Target, the sigma-54 modulation protein from Alphaproteobacteria: MKMTDLRVRVTGRNLDVGETMRTKITEDLNRGIARYSSSRDGDAVVTLSKERHLYIVEILLHLDSKVSLEVKADAAEPHAAFAQALEKIEKRVRRTKRKLTDHHNSEKEKGLAAD

Starting binder, a nanobody (VHH): QVQLVESGGGVVQAGGSLRLSCAASGSISEILKMAWYRQAPGNVRRLVAAIFGPGGGTNYEDSVRGRFTISRDNAENTVSLQMNSLKPEDTAIYYCNVMIFDEPSDQVYDSWGQGTQVTVSS

The site lay mostly on the target's strands, where T11, V45, T47 and L60 formed an uncharged patch among charged residues such as R9, D43, E58 and E70. It also took in the R13 to D16 loop and the helix residue R22. Numbering is sequential along each chain and follows no antibody scheme.

The nanobody initially met this surface with all three CDR loops. Each mutant was made from the best design so far, called the parent sequence, and compared with it. All structures and outcomes here were predicted by computer, and none was measured at the bench.

## Mutant 1: V108->Q

V108->Q, in CDR3, scored far below the parent sequence. Valine had rested against target T11, R13 and T47 while its backbone hydrogen-bonded to that of G12. Glutamine gave no reliable pose, perhaps because a longer, polar side chain suited this spot poorly.

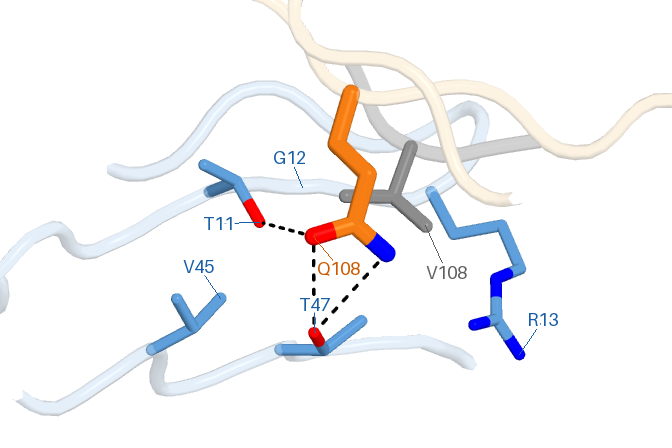
V108->Q near target T11, G12, R13 and T47, with the old side chain in gray, the new one in orange and target residues in blue. Only one of the repeated predictions is pictured each time, with dashes for its possible hydrogen bonds; some don't hold up in repeat predictions, and the text doesn't count them.

## Mutant 2: Q107->L

The predicted effect of Q107->L, in CDR3, was strongly negative. Glutamine had lain against target G12 and hydrogen-bonded to the backbone of N14 and L15. Leucine has no amide to make such bonds, which may explain why the binder could not be placed with confidence.

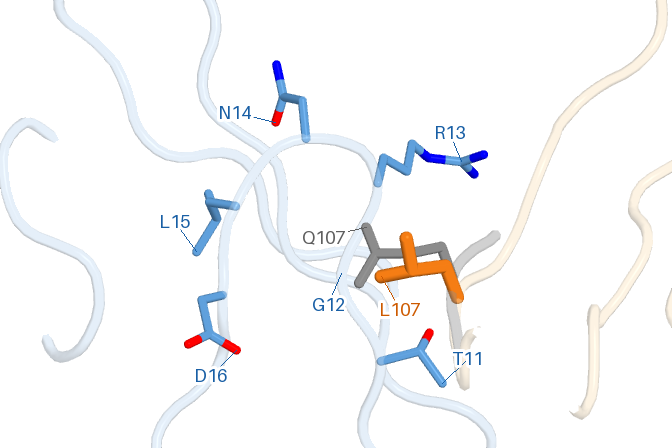
Q107->L beside target G12, N14 and L15.

## Mutant 3: D106->N

With D106->N in CDR3, the design scored above the parent sequence and replaced it. A salt bridge to target R22 gave way to a hydrogen bond with the backbone of target V10, and binder L32 gained contact with target L60. Unlike aspartate, asparagine has a side chain that can donate a hydrogen bond, plausibly a better match for exposed strand backbone.

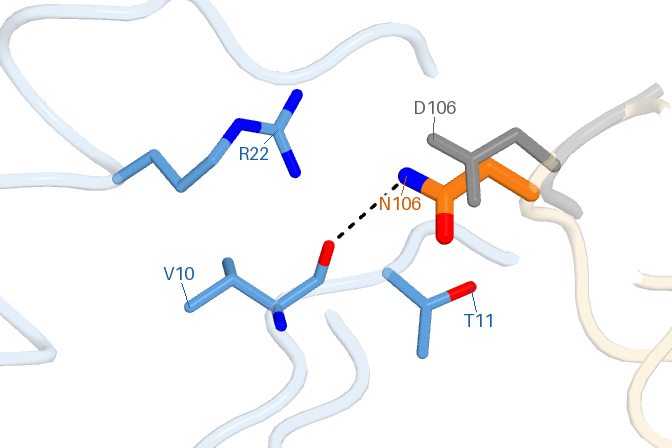
D106->N with target V10, T11 and R22.

## Mutant 4: L32->V and D110->L

Pairing L32->V in CDR1 with D110->L in CDR3 had a large negative predicted effect. Binder L32 had touched target V45 and L60, and binder D110 had formed a salt bridge with target R13. No dependable pose emerged, and the shorter side chain, the lost charge or both could have been responsible.

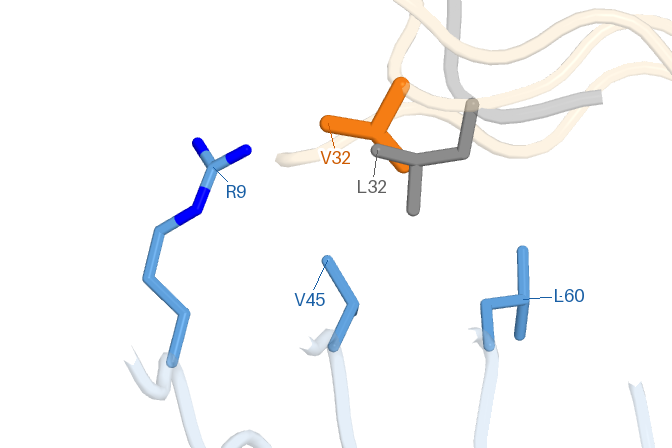
L32->V near target R9, V45 and L60.

## Mutant 5: L32->W

L32->W scored far below the parent sequence. Leucine had fitted against the hydrophobic target residues V45 and L60, whereas tryptophan left the binder's placement uncertain. Its ring system is also hydrophobic but was probably too bulky for the space.

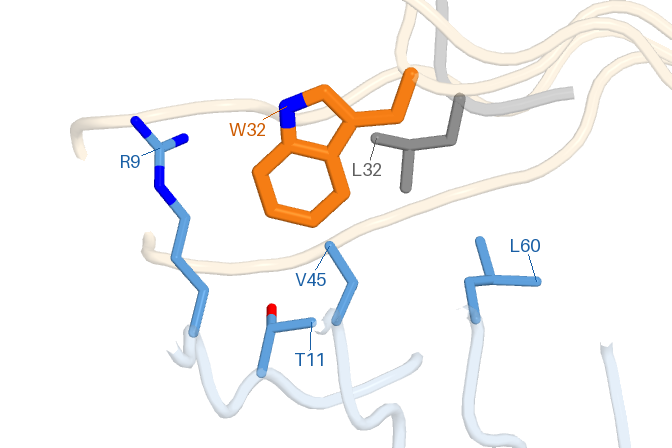
L32->W among target R9, T11, V45 and L60.

## Mutant 6: G57->Y and D110->N

Together, G57->Y in CDR2 and D110->N in CDR3 put the score far below that of the parent sequence. Binder G57 had only grazed target S68, while binder D110 had paired with target R13. The mutant had no trustworthy pose, and the added bulk could not be separated from the missing charge as a cause.

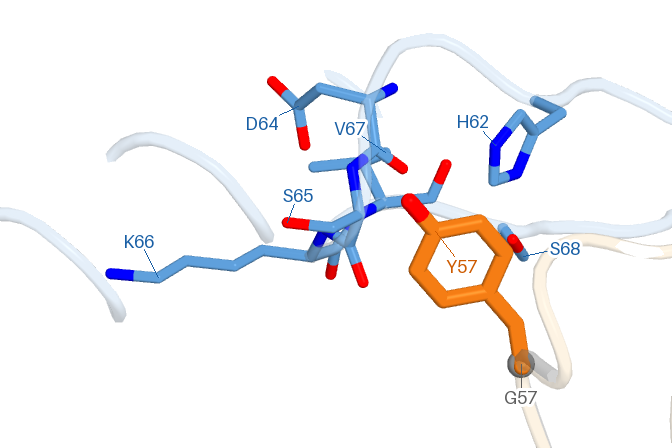
G57->Y, with the mutant laid onto the parent sequence's pose, near target H62, S65 and S68.

## Mutant 7: V108->E

For V108->E, the predicted effect was strongly negative. In the parent sequence, valine sat against target T11 and T47, but with glutamate no convincing complex formed. Shielding a charged group from water there was likely costly, even with target R13 nearby.

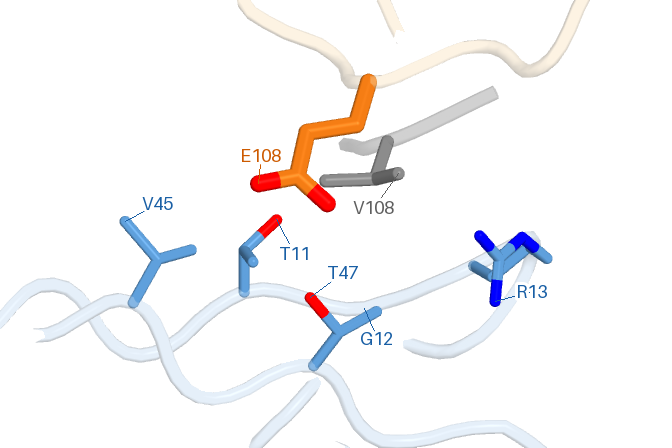
V108->E, overlaid on the parent sequence's pose, with target T11, R13 and T47.

## Mutant 8: V108->D

V108->D also scored far below the parent sequence. Aspartate is closer in size to the valine that had covered target T11 and T47, yet it gave no reliable pose either. This suggested that polarity mattered, beyond any problem of length.

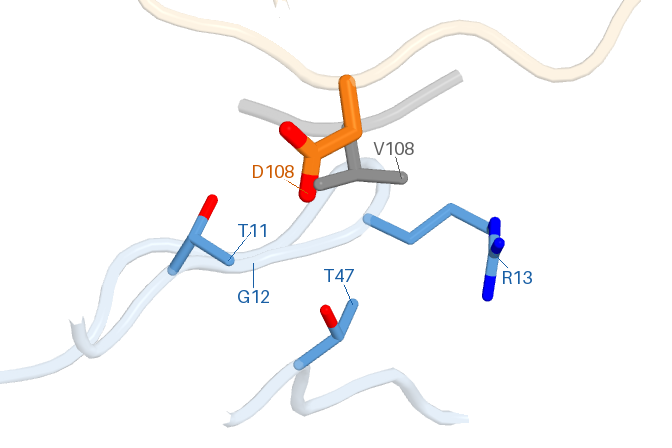
V108->D beside target T11, G12, R13 and T47.

## Mutant 9: V108->S

V108->S had a large negative predicted effect. Serine kept the backbone pairing with target G12, still touched target T11 and added a backbone hydrogen bond with it, but no longer reached T47. Binder M99 picked up target T47, while binder L32 lost target V45 and L60 and binder F52 lost target E70. The extra bond apparently could not replace valine's nonpolar fit.

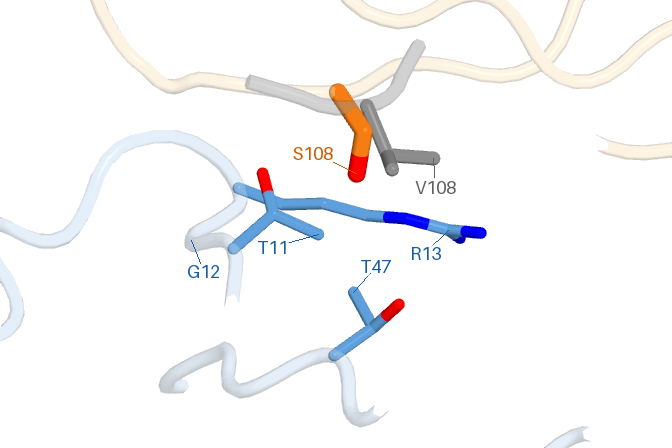
V108->S with target T11, G12, R13 and T47.

## Mutant 10: D110->Q

On its own, D110->Q scored far below the parent sequence. Neutral glutamine could not preserve the salt bridge to target R13, and the binder found no well-defined position. The charge therefore seemed important, consistent with the earlier double mutants that put leucine or asparagine here.

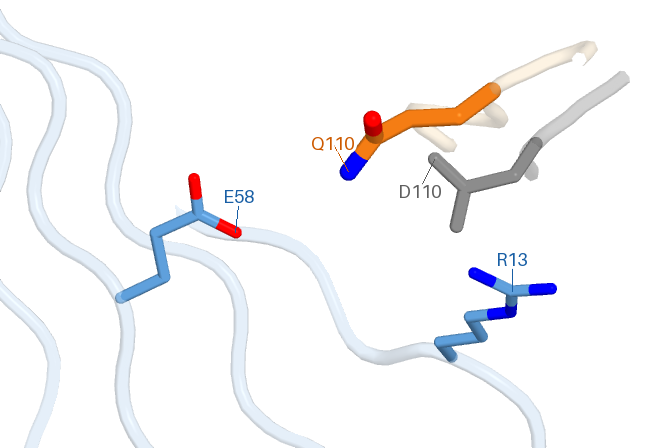
D110->Q near target R13 and E58.

## Mutant 11: F52->L and P54->R

The predicted effect of F52->L with P54->R, both in CDR2, was positive, and they joined N106 in the parent sequence. Binder F52 had touched target S68 and E70, and leucine reached L60 and L69 as well. Binder P54 had made no consistent contact, whereas arginine formed a salt bridge with target D43, lay against and hydrogen-bonded to H62, and made backbone-mediated hydrogen bonds with D41 and S68.

Elsewhere, binder G57 gained a backbone hydrogen bond with target S68 and binder M99 reached target T47, though binder L32 lost target L60. A long, positive side chain plausibly suited this acidic edge of the site, but neither mutation was tried alone, so the gain belonged to the pair.

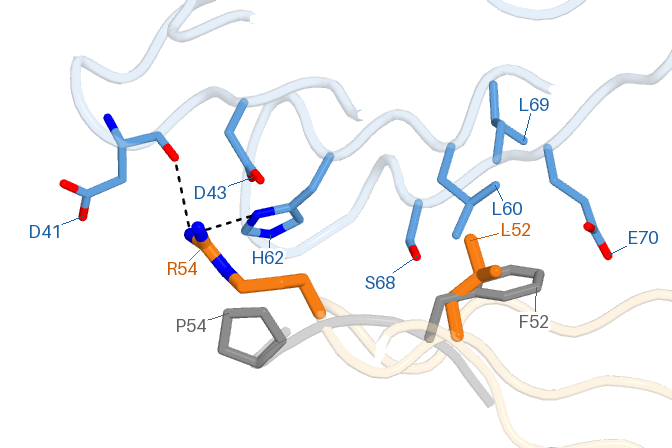
F52->L and P54->R with target D41, D43, L60, H62, S68, L69 and E70.

## Mutant 12: G56->A

G56->A, in CDR2, scored about level with the parent sequence and was not kept. Glycine had brushed target S68, and alanine made similarly faint contact with S65 and S68. The hydrogen bond between binder G57 and target S68 disappeared, as did the contact between binder M99 and target T47, at no evident cost.

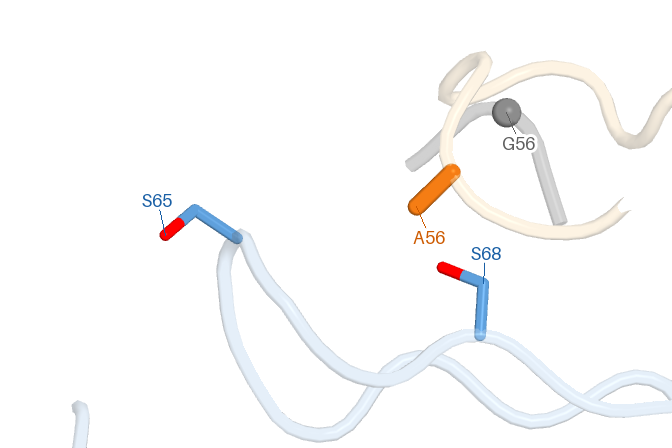
G56->A beside target S65 and S68.

## Mutant 13: F101->L and V108->R

The CDR3 mutations F101->L and V108->R together scored far below the parent sequence. Leucine retained phenylalanine's contacts with target R9 and T11. Arginine held on to target G12 and T47 and gained a salt bridge with E58, but lost T11 and came close to the positive R13.

Binder N106 gained target T11, while binder M99 lost target T47 and E58 and binder G57 lost its bond with target S68. Repulsion and disturbed packing may have outweighed the new salt bridge, although neither mutation was isolated.

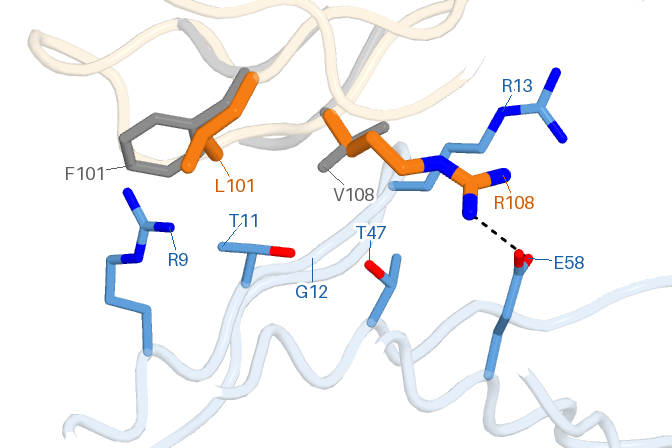
F101->L and V108->R with target R9, T11, R13, T47 and E58.

## Mutant 14: F101->W

F101->W had a roughly neutral predicted effect, so the parent sequence stood. Tryptophan kept the contacts with target R9 and T11 and extended to V45. However, binder M99 lost target T47 and E58, and binder N106 lost its bond to target V10, possibly cancelling the gain.

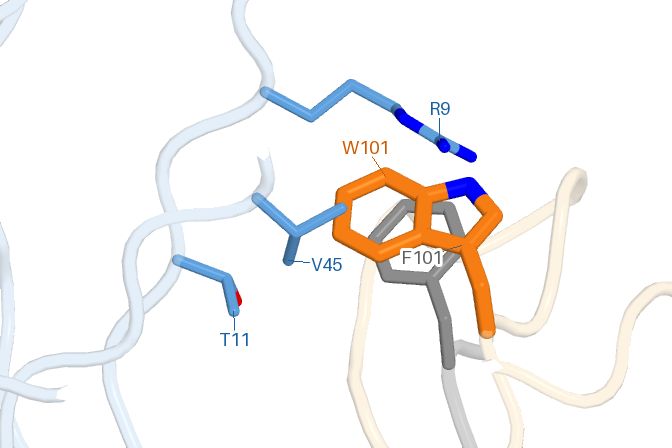
F101->W against target R9, T11 and V45.

## Mutant 15: G55->A

G55->A, in CDR2, scored below the parent sequence. Glycine had skimmed target H62 and S68, and alanine added only glancing contact with D64 and S65. Binder R54 lost its hydrogen bonds with target D41 and S68, and binder L52 lost target L60. Glycine's backbone freedom may have helped the loop position these neighbours.

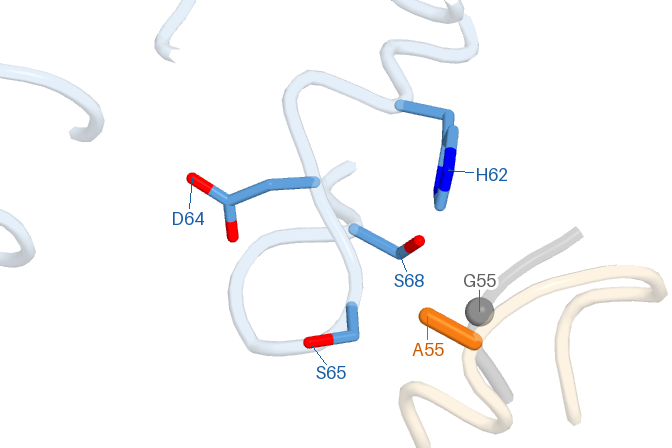
G55->A near target H62, D64, S65 and S68.

## Mutant 16: L32->V and M99->R

The predicted effect of combining L32->V in CDR1 with M99->R in CDR3 was strongly negative. Leucine's firm contact with target V45 became valine's marginal contact with R9, V45 and L60. Methionine had lain across target T47, E58 and L60, whereas arginine formed a salt bridge with E58 and sat near the like-charged R13.

Binder K33 lost its own bridge to target E58, and binder R54 lost its links to target D41 and D43, though binder N106 gained a backbone bond with target G12. The new arginine may have displaced an existing charge partner, but the shorter valine could also have contributed.

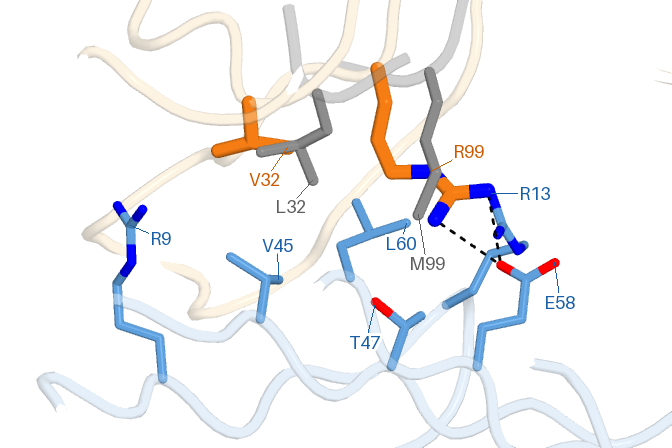
L32->V and M99->R with target R13, V45, T47, E58 and L60.

## Mutant 17: K33->E

K33->E, in CDR1, scored far below the parent sequence. Lysine had formed salt bridges with target E58 and E70, but glutamate made no lasting contact, presumably because those acids repelled it. The binder shifted, and its M99 came away from target T47 and E58.

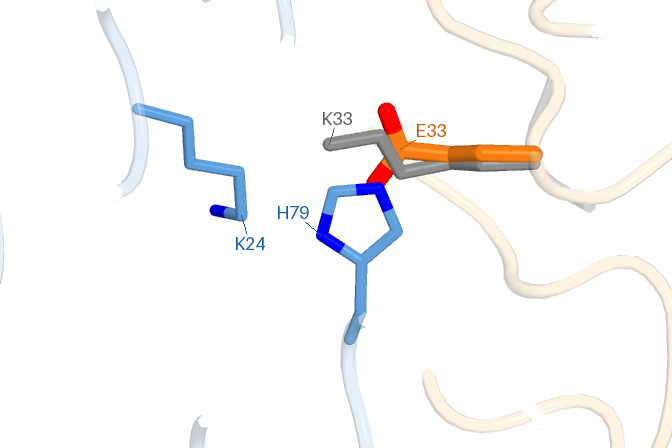
K33->E, with the old binder laid onto the new pose and target K24 and H79 drawn.

## The resulting design

The best design was mutant 11, which carried F52->L, P54->R and D106->N. It scored far above the starting nanobody, and its interface was predicted with confidence.

Final sequence: QVQLVESGGGVVQAGGSLRLSCAASGSISEILKMAWYRQAPGNVRRLVAAILGRGGGTNYEDSVRGRFTISRDNAENTVSLQMNSLKPEDTAIYYCNVMIFDEPSNQVYDSWGQGTQVTVSS

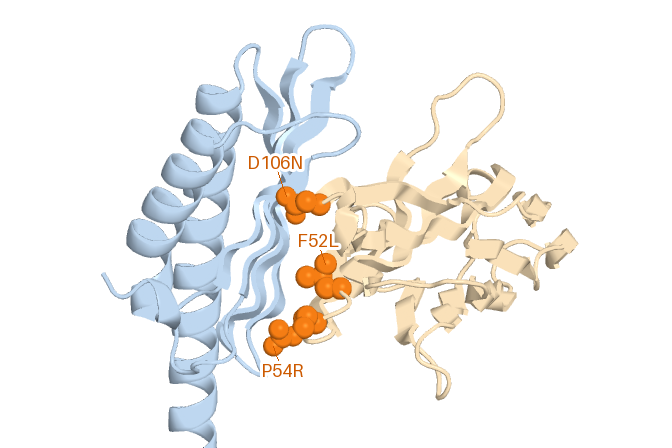
The whole final complex, with the target in pale blue, the binder in pale orange and the side chains changed by F52->L, P54->R and D106->N as orange spheres.

## What the target wanted

The predictions favored charges that complemented the site: binder K33 against target E58 and E70, and binder D110 against target R13. Binder E30 paired with target R9 but was never varied. In CDR2, they favored L52 and R54 together, a hydrophobic side chain on target L60 and L69 with a positive one at target D43. Along the target's backbone from V10 to L15, neutral amides were preferred at binder positions 106 and 107.

Over the uncharged patch, the predictions favored nonpolar side chains of fitting size, supplied by binder L32, M99, F101 and V108. Binder position 101 tolerated tryptophan and position 56 tolerated alanine, while position 55 did better as glycine.

The binder changes they argued against were polar or charged residues at 108, a bulky ring at 32, loss of the amide at 107 or the acid at 110, and charge reversal at 33. Both mutants that brought an arginine close to target R13 also fared poorly, so a new salt bridge was no guarantee of stronger predicted binding.